A binder for this site on the molybdopterin oxidoreductase from Actinomycetes has to satisfy two kinds of chemistry at once. Neighbouring helices display leucine, tryptophan and methionine side chains that favor burial, yet these lie among histidines and charged groups that need water or a polar partner.

The target sequence is: MRIGLLLRDLHHDENALAHHLMVVSERHRADHEVYHLARDLAGWSHQHVRALAEAGPAYGADLDAVAKGEISAVAKMRERASELAGRHGQGELALLRDLRKVCTDATGVLTDWEMLAQGAQALDDQDLLRLAATCRPDTLRQVRWARAMLKEASPQILLA

The starting binder, a 64-residue miniprotein, is: MSTVDKVFIKVLEKNGGNGDPKKLSKAFLKKAKKIAKNYSGEDAEILDWRAQLFVRYLERDYFA

A model of the two together, with the target as the first chain:
């Protein structure tokens, strides 16, 4: 069933979003809101990855629930992000680019949750409906956070 | 600097740069809620949410 393909896409994209949010957090440690909230939002995507891995077998999708590989990759990215930020010397422009990518990536995930909810409704599948209803609000907050941050940061950085 | 960061810094400065974490968290939320009233619609709601989430980390990690 093609629902398994959508679950694989969601799993991949939630993993990628979580990873990017952790990198963004580490790159902008001096910005307390970015550092703390991006880590919290990444945790939501990690929870979604685990939920997708649990749901996957019923639809022919064998999905990895493991967040520990992501933790190891985050530690390596922390070291690289610190070195790159020092070399580029334009941490404010990097913030705009980072937040833009959060916004676009989270919007794609949000759309996929909405697609899953429609498929689940057509199947009258209560487990998939519950999964989408639980995860979509978190993803919407990730989108809205990135947009709110961009609204504030853009004039401060672009007019500097 | 985000509105949340600006509010937090101002609360710290007003309270001597340090203080009782519970008092600081209450002052932060009160100030953020007052500022959110100057916003409308979604902007006000999301600012309130950003402040609420930030306090969670202040109490768990920053003041711990």
């Amino acid at each position: 069933m093609r629902i398994g393909l959508l679950l694989r896409d969601l799993h991949h994209d939630e993993n990628a979003l979580a990873h990017h949010l952790m990198v963004v957090s580490e790159r902008h440690r001096a910005d307390h809101e970015v550092y703390h909230l991006a880590r919290d939002l990444a945790g939501w995507s990690h929870q979604h990855v685990r939920a997708l891995a649990e749901a996957g077998p019923a639809y022919g999708a064998d999905l990895d629930a493991v967040a520990k590989g992501e933790i190891s990759a985050v530690a390596k990215m922390r070291e690289r992000a610190s070195e790159l930020a020092g070399r580029h010397g334009q941490g404010e422009l990097a913030l705009l680019r980072d937040l833009r990518k959060v916004c676009t990536d989270a919007t794609g995930v949000l759309t996929d949750w909405e697609m899953l909810a429609q498929g689940a409704q057509a199947l009258d599948d209560q487990d998939l409906l519950r999964l989408a209803a639980t995860c979509r609000p978190d993803t919407l907050r990730q989108v809205r956070w990135a947009r709110a941050m961009l609204k504030e940061a853009s004039p401060q950085i672009l007019l500097a | 600097m985000s509105t949340v960061d600006k509010v937090f810094i101002k609360v710290l400065e007003k309270n001597g740069g340090n203080g009782d974490p519970k008092k600081l968290s209450k002052a932060f939320l009160k100030k953020a809620k007052k500022i959110a009233k100057n916003y409308s619609g979604e902007d006000a709601e999301i600012l309130d949410w950003r402040a609420q989430l930030f306090v969670r980390y202040l109490e768990r990690d920053y003041f711990a």

All structures here are models, and each gain, loss or retention of binding is computed rather than measured. Mutations are always in the binder, and three-letter names denote target residues unless assigned to the binder. Each candidate is built from the running best, initially the starting design, and compared with it.

The first candidate changes the binder's third helix: glutamate 45 to proline, arginine 50 to leucine, phenylalanine 54 to leucine and arginine 56 to glutamine. The glutamate pairs with Arg141, arginine 50 bridges Glu33 and Glu152, the phenylalanine lies against His32, Glu33 and Leu37, and arginine 56 grazes Asp40. Predicted affinity falls sharply, and no reliable pose emerges. Lost salt bridges and a helix-breaking proline are both plausible causes.

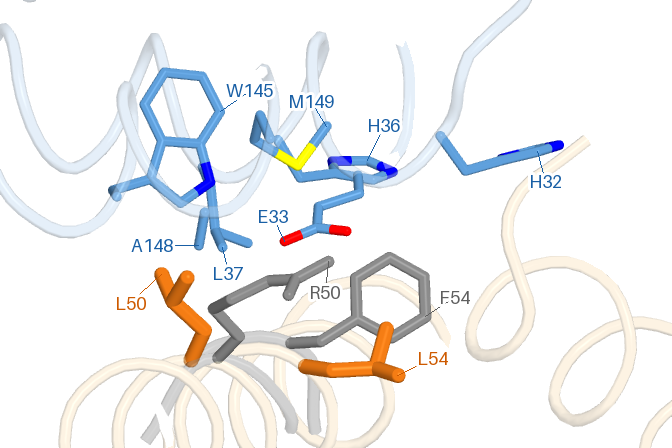
Arginine 50 to leucine and phenylalanine 54 to leucine, overlaid on the earlier pose near Glu33 and Leu37, with old side chains gray, new ones orange and target residues blue. Dashes in these pictures mark polar contacts in a single prediction; the description keeps to bonds found in a majority of the models.

The next combines asparagine 38 to glycine, arginine 56 to asparagine, tyrosine 57 to tryptophan and leucine 58 to isoleucine. Only the tyrosine has a substantial contact, with His36. Predicted affinity is essentially unchanged. The tryptophan adds a hydrogen bond to His36, perhaps offset by the loss of glutamate 45's salt bridge and arginine 50's packing against Leu37.

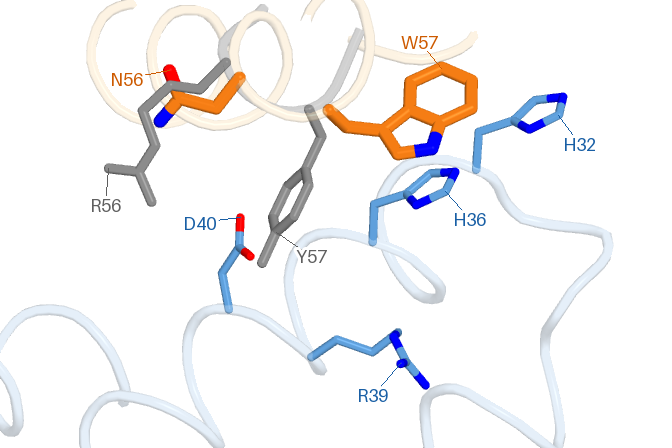
Tyrosine 57 to tryptophan and arginine 56 to asparagine, with His36 and Asp40.

Methionine 1 to serine, valine 4 to isoleucine and tyrosine 57 to tryptophan follow. The methionine's backbone bonds to Gln156, the valine rests on Glu33 and the tyrosine on His36. This set is predicted to improve binding and becomes the running best. The isoleucine keeps the Glu33 contact, the tryptophan bonds to His36, and the binder's Ser2 gains hydrogen bonds to Asp31. A better-seated amino terminus may contribute, since the tryptophan brought no net gain in its previous combination.

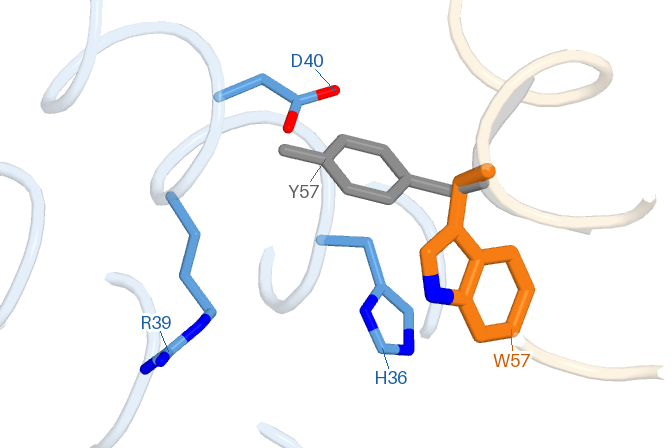
Tyrosine 57 to tryptophan, beside His36, Arg39 and Asp40.

Another candidate takes serine 1 to methionine, isoleucine 4 to valine, tryptophan 57 to phenylalanine and leucine 58 to isoleucine. The first three respectively graze Asp31 and Gln156, touch Glu33 and bond to His36; the leucine has no partner. Predicted affinity holds level. The bonds to Asp31 disappear, but those from position 1 to Gln156 and position 5 to Glu33 return, and the phenylalanine spans His32 and His36, suggesting comparable alternative arrangements.

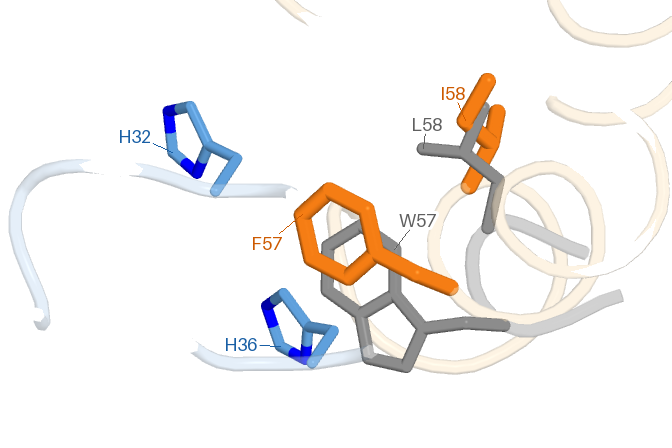
Tryptophan 57 to phenylalanine and leucine 58 to isoleucine, with His32 and His36.

Glutamate 42 to arginine, aspartate 43 to glutamate, leucine 47 to lysine and tryptophan 49 to glutamate come next. The acids pair with Arg144 and Lys151 respectively, the leucine brushes Glu152, and the tryptophan covers Leu41, Trp44, Arg141 and Trp145. The combination is expected to hurt greatly, and yields no dependable pose. Charging two hydrophobic positions while placing an arginine opposite Arg144 may be too disruptive.

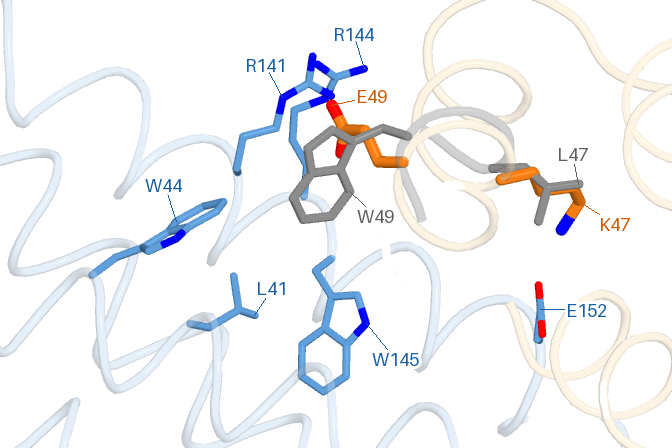
Tryptophan 49 to glutamate and leucine 47 to lysine, overlaid on the earlier pose near Trp44, Trp145 and Glu152.

The following candidate carries serine 1 to lysine, aspartate 5 to lysine and leucine 47 to arginine. The serine and leucine touch the target only lightly, whereas the aspartate bonds to His32 and sits close to the like-charged Asp31. Predicted affinity is far lower, with no trustworthy pose. Any attraction to Asp31 is apparently insufficient, perhaps because the His32 bonds or the leucine matter more.

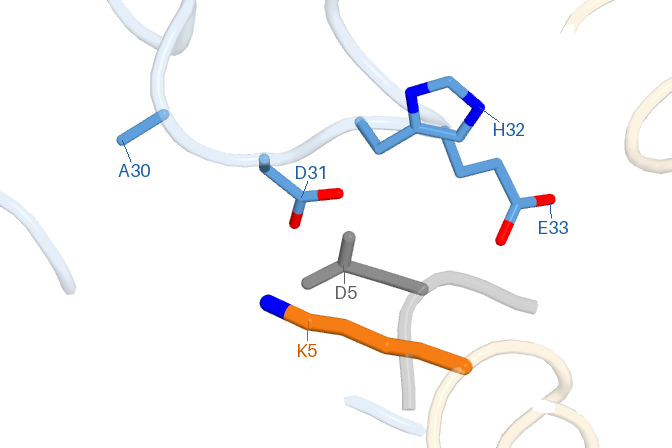
Aspartate 5 to lysine, near Asp31 and His32.

Aspartate 5 to histidine is then joined by tyrosine 39 to histidine, tryptophan 49 to glutamate and tryptophan 57 to glycine. The aspartate bonds to His32, the tyrosine grazes Glu152, and the tryptophans respectively cover the patch around Trp145 and meet His36. Predicted affinity barely moves. Histidine 5 retains the bond to the His32 backbone, glutamate 49 pairs with Arg141, and the binder's Leu53 and Phe54 reach Trp44 and His36. These contacts may compensate for the missing rings.

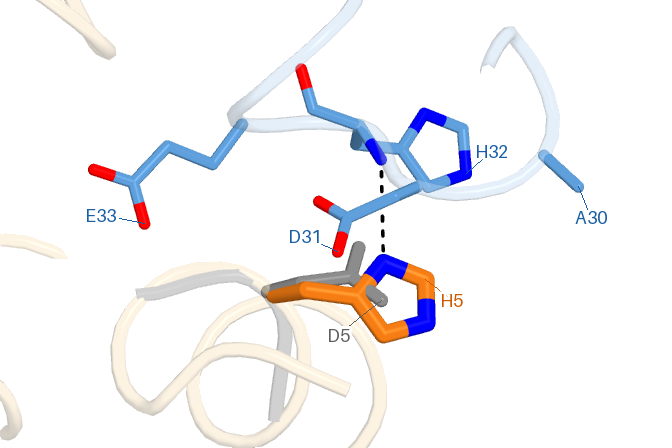
Aspartate 5 to histidine, beside Asp31 and His32.

A conservative set comprises phenylalanine 8 to tyrosine, glutamate 42 to aspartate and glutamate 45 to aspartate. The ring rests on His32, and the glutamates engage the Arg141 and Arg144 pair. Binding is predicted to stay much the same. The tyrosine still meets His32, while the shorter acids lose their salt bridges, which suggests that those bridges contribute little.

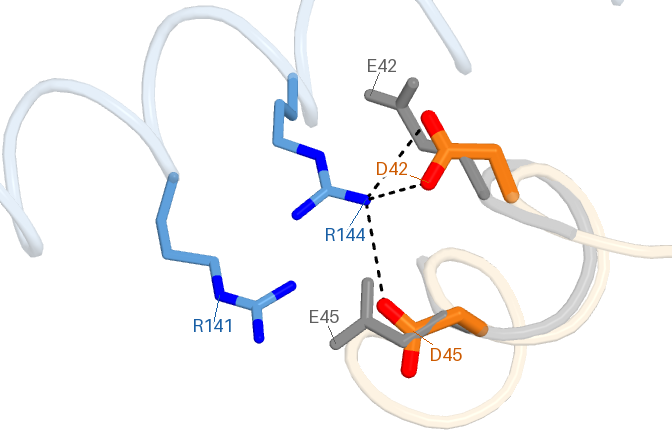
Glutamate 45 to aspartate and glutamate 42 to aspartate, with Arg141 and Arg144.

Serine 2 to threonine accompanies glutamate 45 to arginine, isoleucine 46 to valine and leucine 47 to methionine. The serine bonds to Asp31 and Glu33, the glutamate pairs with Arg141 and Arg144, the isoleucine touches Arg144 and Ala148, and the leucine skims Glu152. These mutations are predicted to impair binding severely, and no convincing pose remains. Repulsion between the new arginine and the target's arginines is one possibility.

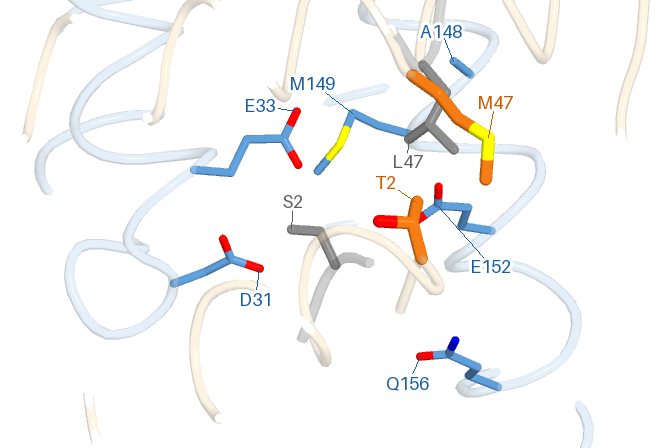
Serine 2 to threonine and leucine 47 to methionine, overlaid on the earlier pose near Asp31, Glu33 and Glu152.

Asparagine 15 to tyrosine, glycine 17 to lysine, valine 55 to alanine and phenylalanine 63 to glycine all alter residues without steady target contact. Predicted affinity rises, and this candidate becomes the running best. The replacements also stay clear of the target, although the binder's Asp5 now packs against His32 and its Leu53 against Trp44. Other polar contacts are lost, so the interface does not readily explain the gain.

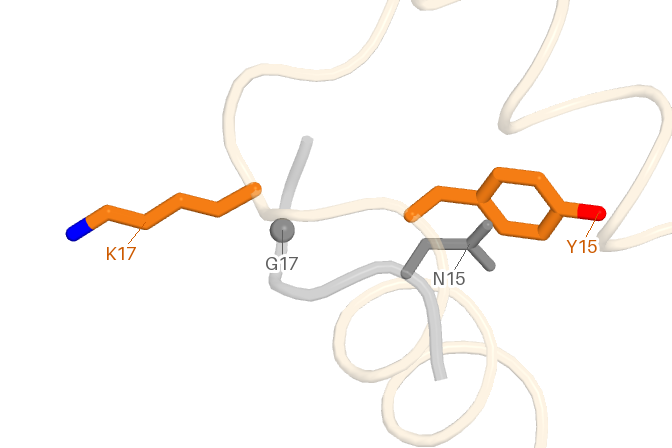
Asparagine 15 to tyrosine and glycine 17 to lysine, with no target residue near enough to draw.

On this background come leucine 53 to glutamine, tryptophan 57 to leucine and arginine 60 to methionine. The old residues respectively contact Leu37 and Trp44, bond to His36, and pair with Asp40. The predicted effect on binding is negligible. Glutamine 53 makes only glancing contact and the Asp40 bridge goes, but leucine 57 spreads across His36, Leu37 and Asp40, possibly replacing the lost packing.

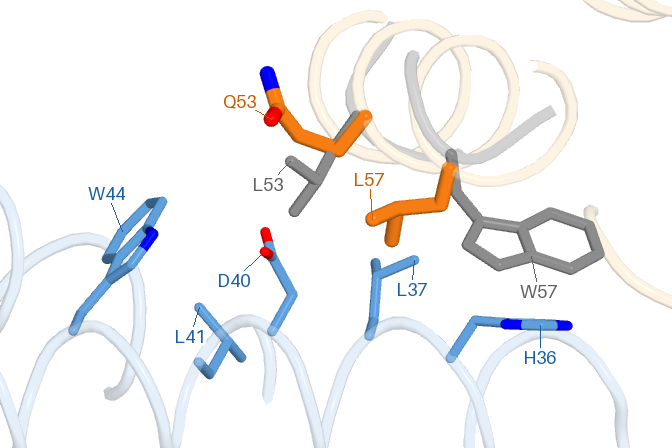
Tryptophan 57 to leucine and leucine 53 to glutamine, with His36, Leu37, Asp40 and Trp44.

The next candidate has isoleucine 4 to leucine, phenylalanine 8 to serine and leucine 47 to lysine, at positions that touch Glu33, His32 and, faintly, Glu152. Predicted affinity drops steeply. Yet leucine 4 keeps its contact, the serine bonds to His32 and the lysine pairs with Glu152. These polar gains may not repay the removal of hydrophobic side chains that could also support the binder's fold.

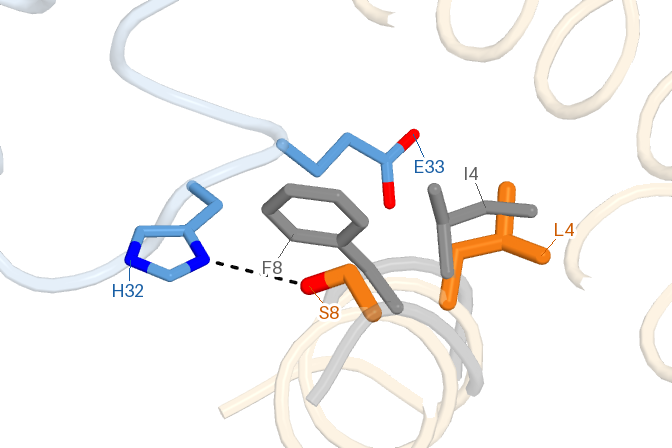
Isoleucine 4 to leucine and phenylalanine 8 to serine, beside His32 and Glu33.

Tyrosine 39 to isoleucine, leucine 47 to lysine, leucine 53 to asparagine and phenylalanine 54 to leucine are tested together. The first two have little or no target contact; leucine 53 covers Leu37 and Trp44, and the phenylalanine His32, Glu33 and Leu37. Predicted affinity is much lower. The asparagine scarcely reaches Leu37, leucine 54 leaves His32 for His36, and several amino-terminal contacts vanish. Thinner central packing probably contributes, though lysine 47 is again present.

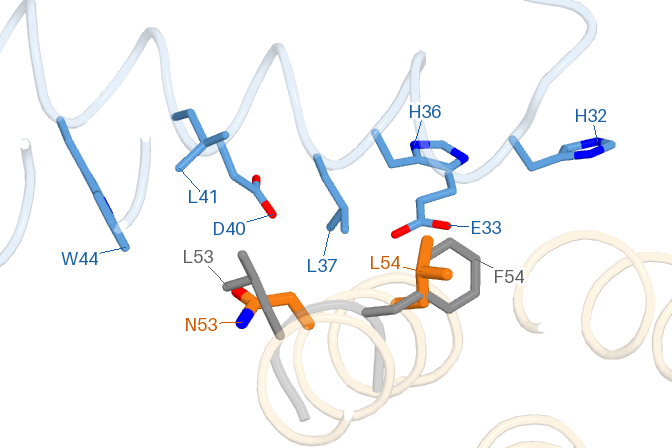
Phenylalanine 54 to leucine and leucine 53 to asparagine, with His32, Leu37 and Trp44.

Aspartate 5 to glutamate is combined with isoleucine 9 to lysine and glycine 63 to proline. The aspartate bonds to His32, the isoleucine brushes it, and the glycine has no partner. Predicted affinity stays about level. The glutamate preserves the hydrogen bonds to His32, so the position seems to accommodate a longer acid.

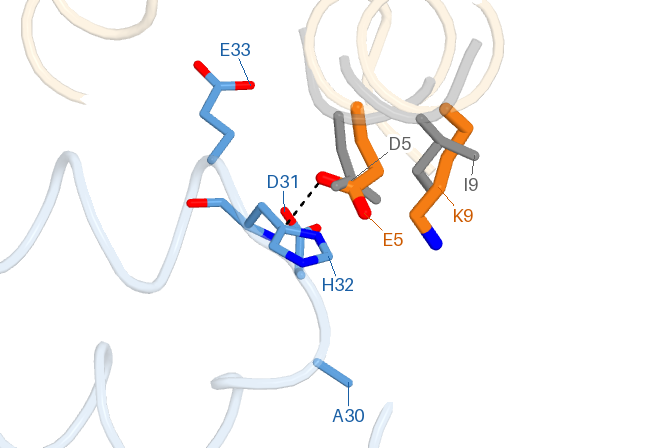
Aspartate 5 to glutamate and isoleucine 9 to lysine, near Asp31 and His32.

A set of charge reversals follows: lysine 14 to glutamate, lysine 34 to glutamate, glutamate 42 to lysine and arginine 56 to aspartate. Only glutamate 42 touches the target, lightly, at Arg144. The set is expected to help and becomes the running best. No new side chain makes steady contact; the binder's Ser2 regains a bond to Asp31, and its Trp49 shifts from Trp44 toward Arg144. The more negative overall charge might matter, but the contacts offer no clear explanation.

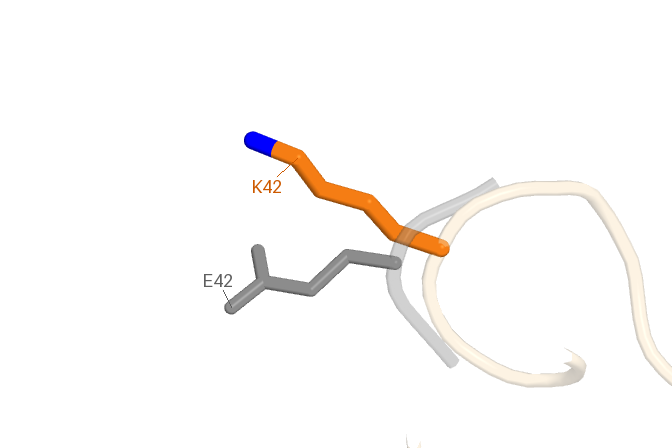
Glutamate 42 to lysine, with the old binder laid onto the new pose and no target residue near enough to draw.

Isoleucine 4 to tyrosine, aspartate 43 to arginine and leucine 53 to isoleucine replace residues that respectively touch Glu33, pair with Lys151, and nestle against Leu37, Trp44 and Trp145. Predicted affinity falls a long way. The tyrosine still meets Glu33, but the arginine faces the like-charged Lys151 and isoleucine 53 reaches only Leu37. Repulsion and lost packing probably act together.

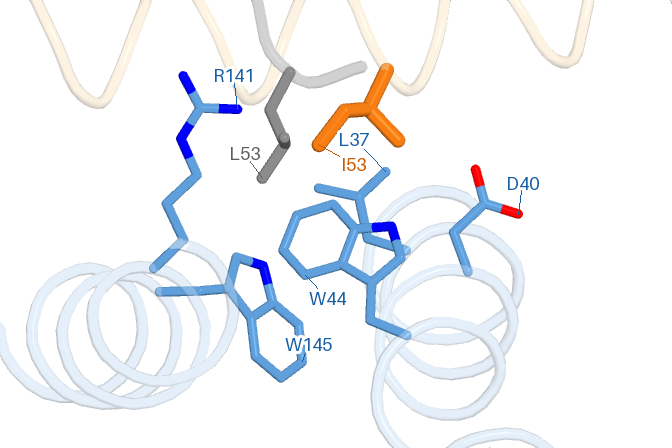
Leucine 53 to isoleucine, with Leu37, Trp44 and Trp145.

Aspartate 5 to alanine, aspartate 43 to leucine and leucine 53 to glutamine alter the partners of His32, of Lys151 and of the patch around Leu37. They are predicted to impair binding heavily, leaving no credible pose. Glutamine 53 was tolerated alongside leucine 57, so the missing aspartates, or the absence of that compensating leucine, may be responsible.

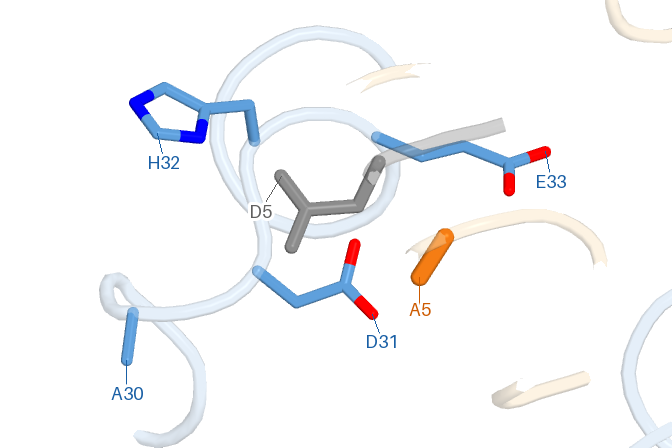
Aspartate 5 to alanine, overlaid on the earlier pose near Asp31 and His32.

The overall best is the candidate with the charge reversals at positions 14, 34, 42 and 56, which also inherits the mutations at 1, 4 and 57 and at 15, 17, 55 and 63. Its modelled interface is confident, and its predicted affinity is far higher than that of the starting design.

Its sequence is: SSTIDKVFIKVLEEYGKNGDPKKLSKAFLKKAKEIAKNYSGKDAEILDWRAQLFADWLERDYGA

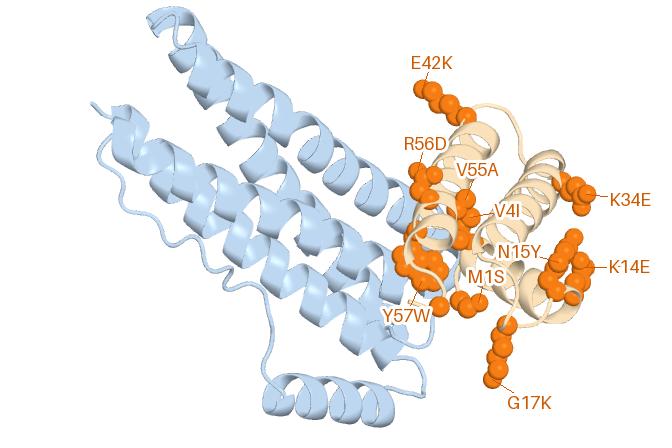
The final complex, with the target pale blue, the binder pale orange and side chains that differ from the start as orange spheres.

The predictions favor a hydrophobic face on the binder's third helix, with leucine 53 against Leu37, Trp44 and Trp145 and phenylalanine 54 against His32, Glu33 and Leu37. Around it belong arginine 50 between Glu33 and Glu152, and aspartate 43 opposite Lys151. Tryptophans at 49 and 57 suit the Arg141 region and His36, though both can be replaced in some combinations. Near the amino terminus, the models favor serine 2 bonding to Asp31 and Glu33, threonine 3 bonding to Glu152, an acid or histidine at 5 for His32, and an aromatic ring at 8.

The changes to avoid are positive charge at 43 or 45, proline at 45, and uncompensated loss of packing at 53 or 54. Leucine 47 is also best kept, since every candidate replacing it has far lower predicted affinity despite its marginal contact. Because no mutation is tested alone, these preferences remain inferences from combinations.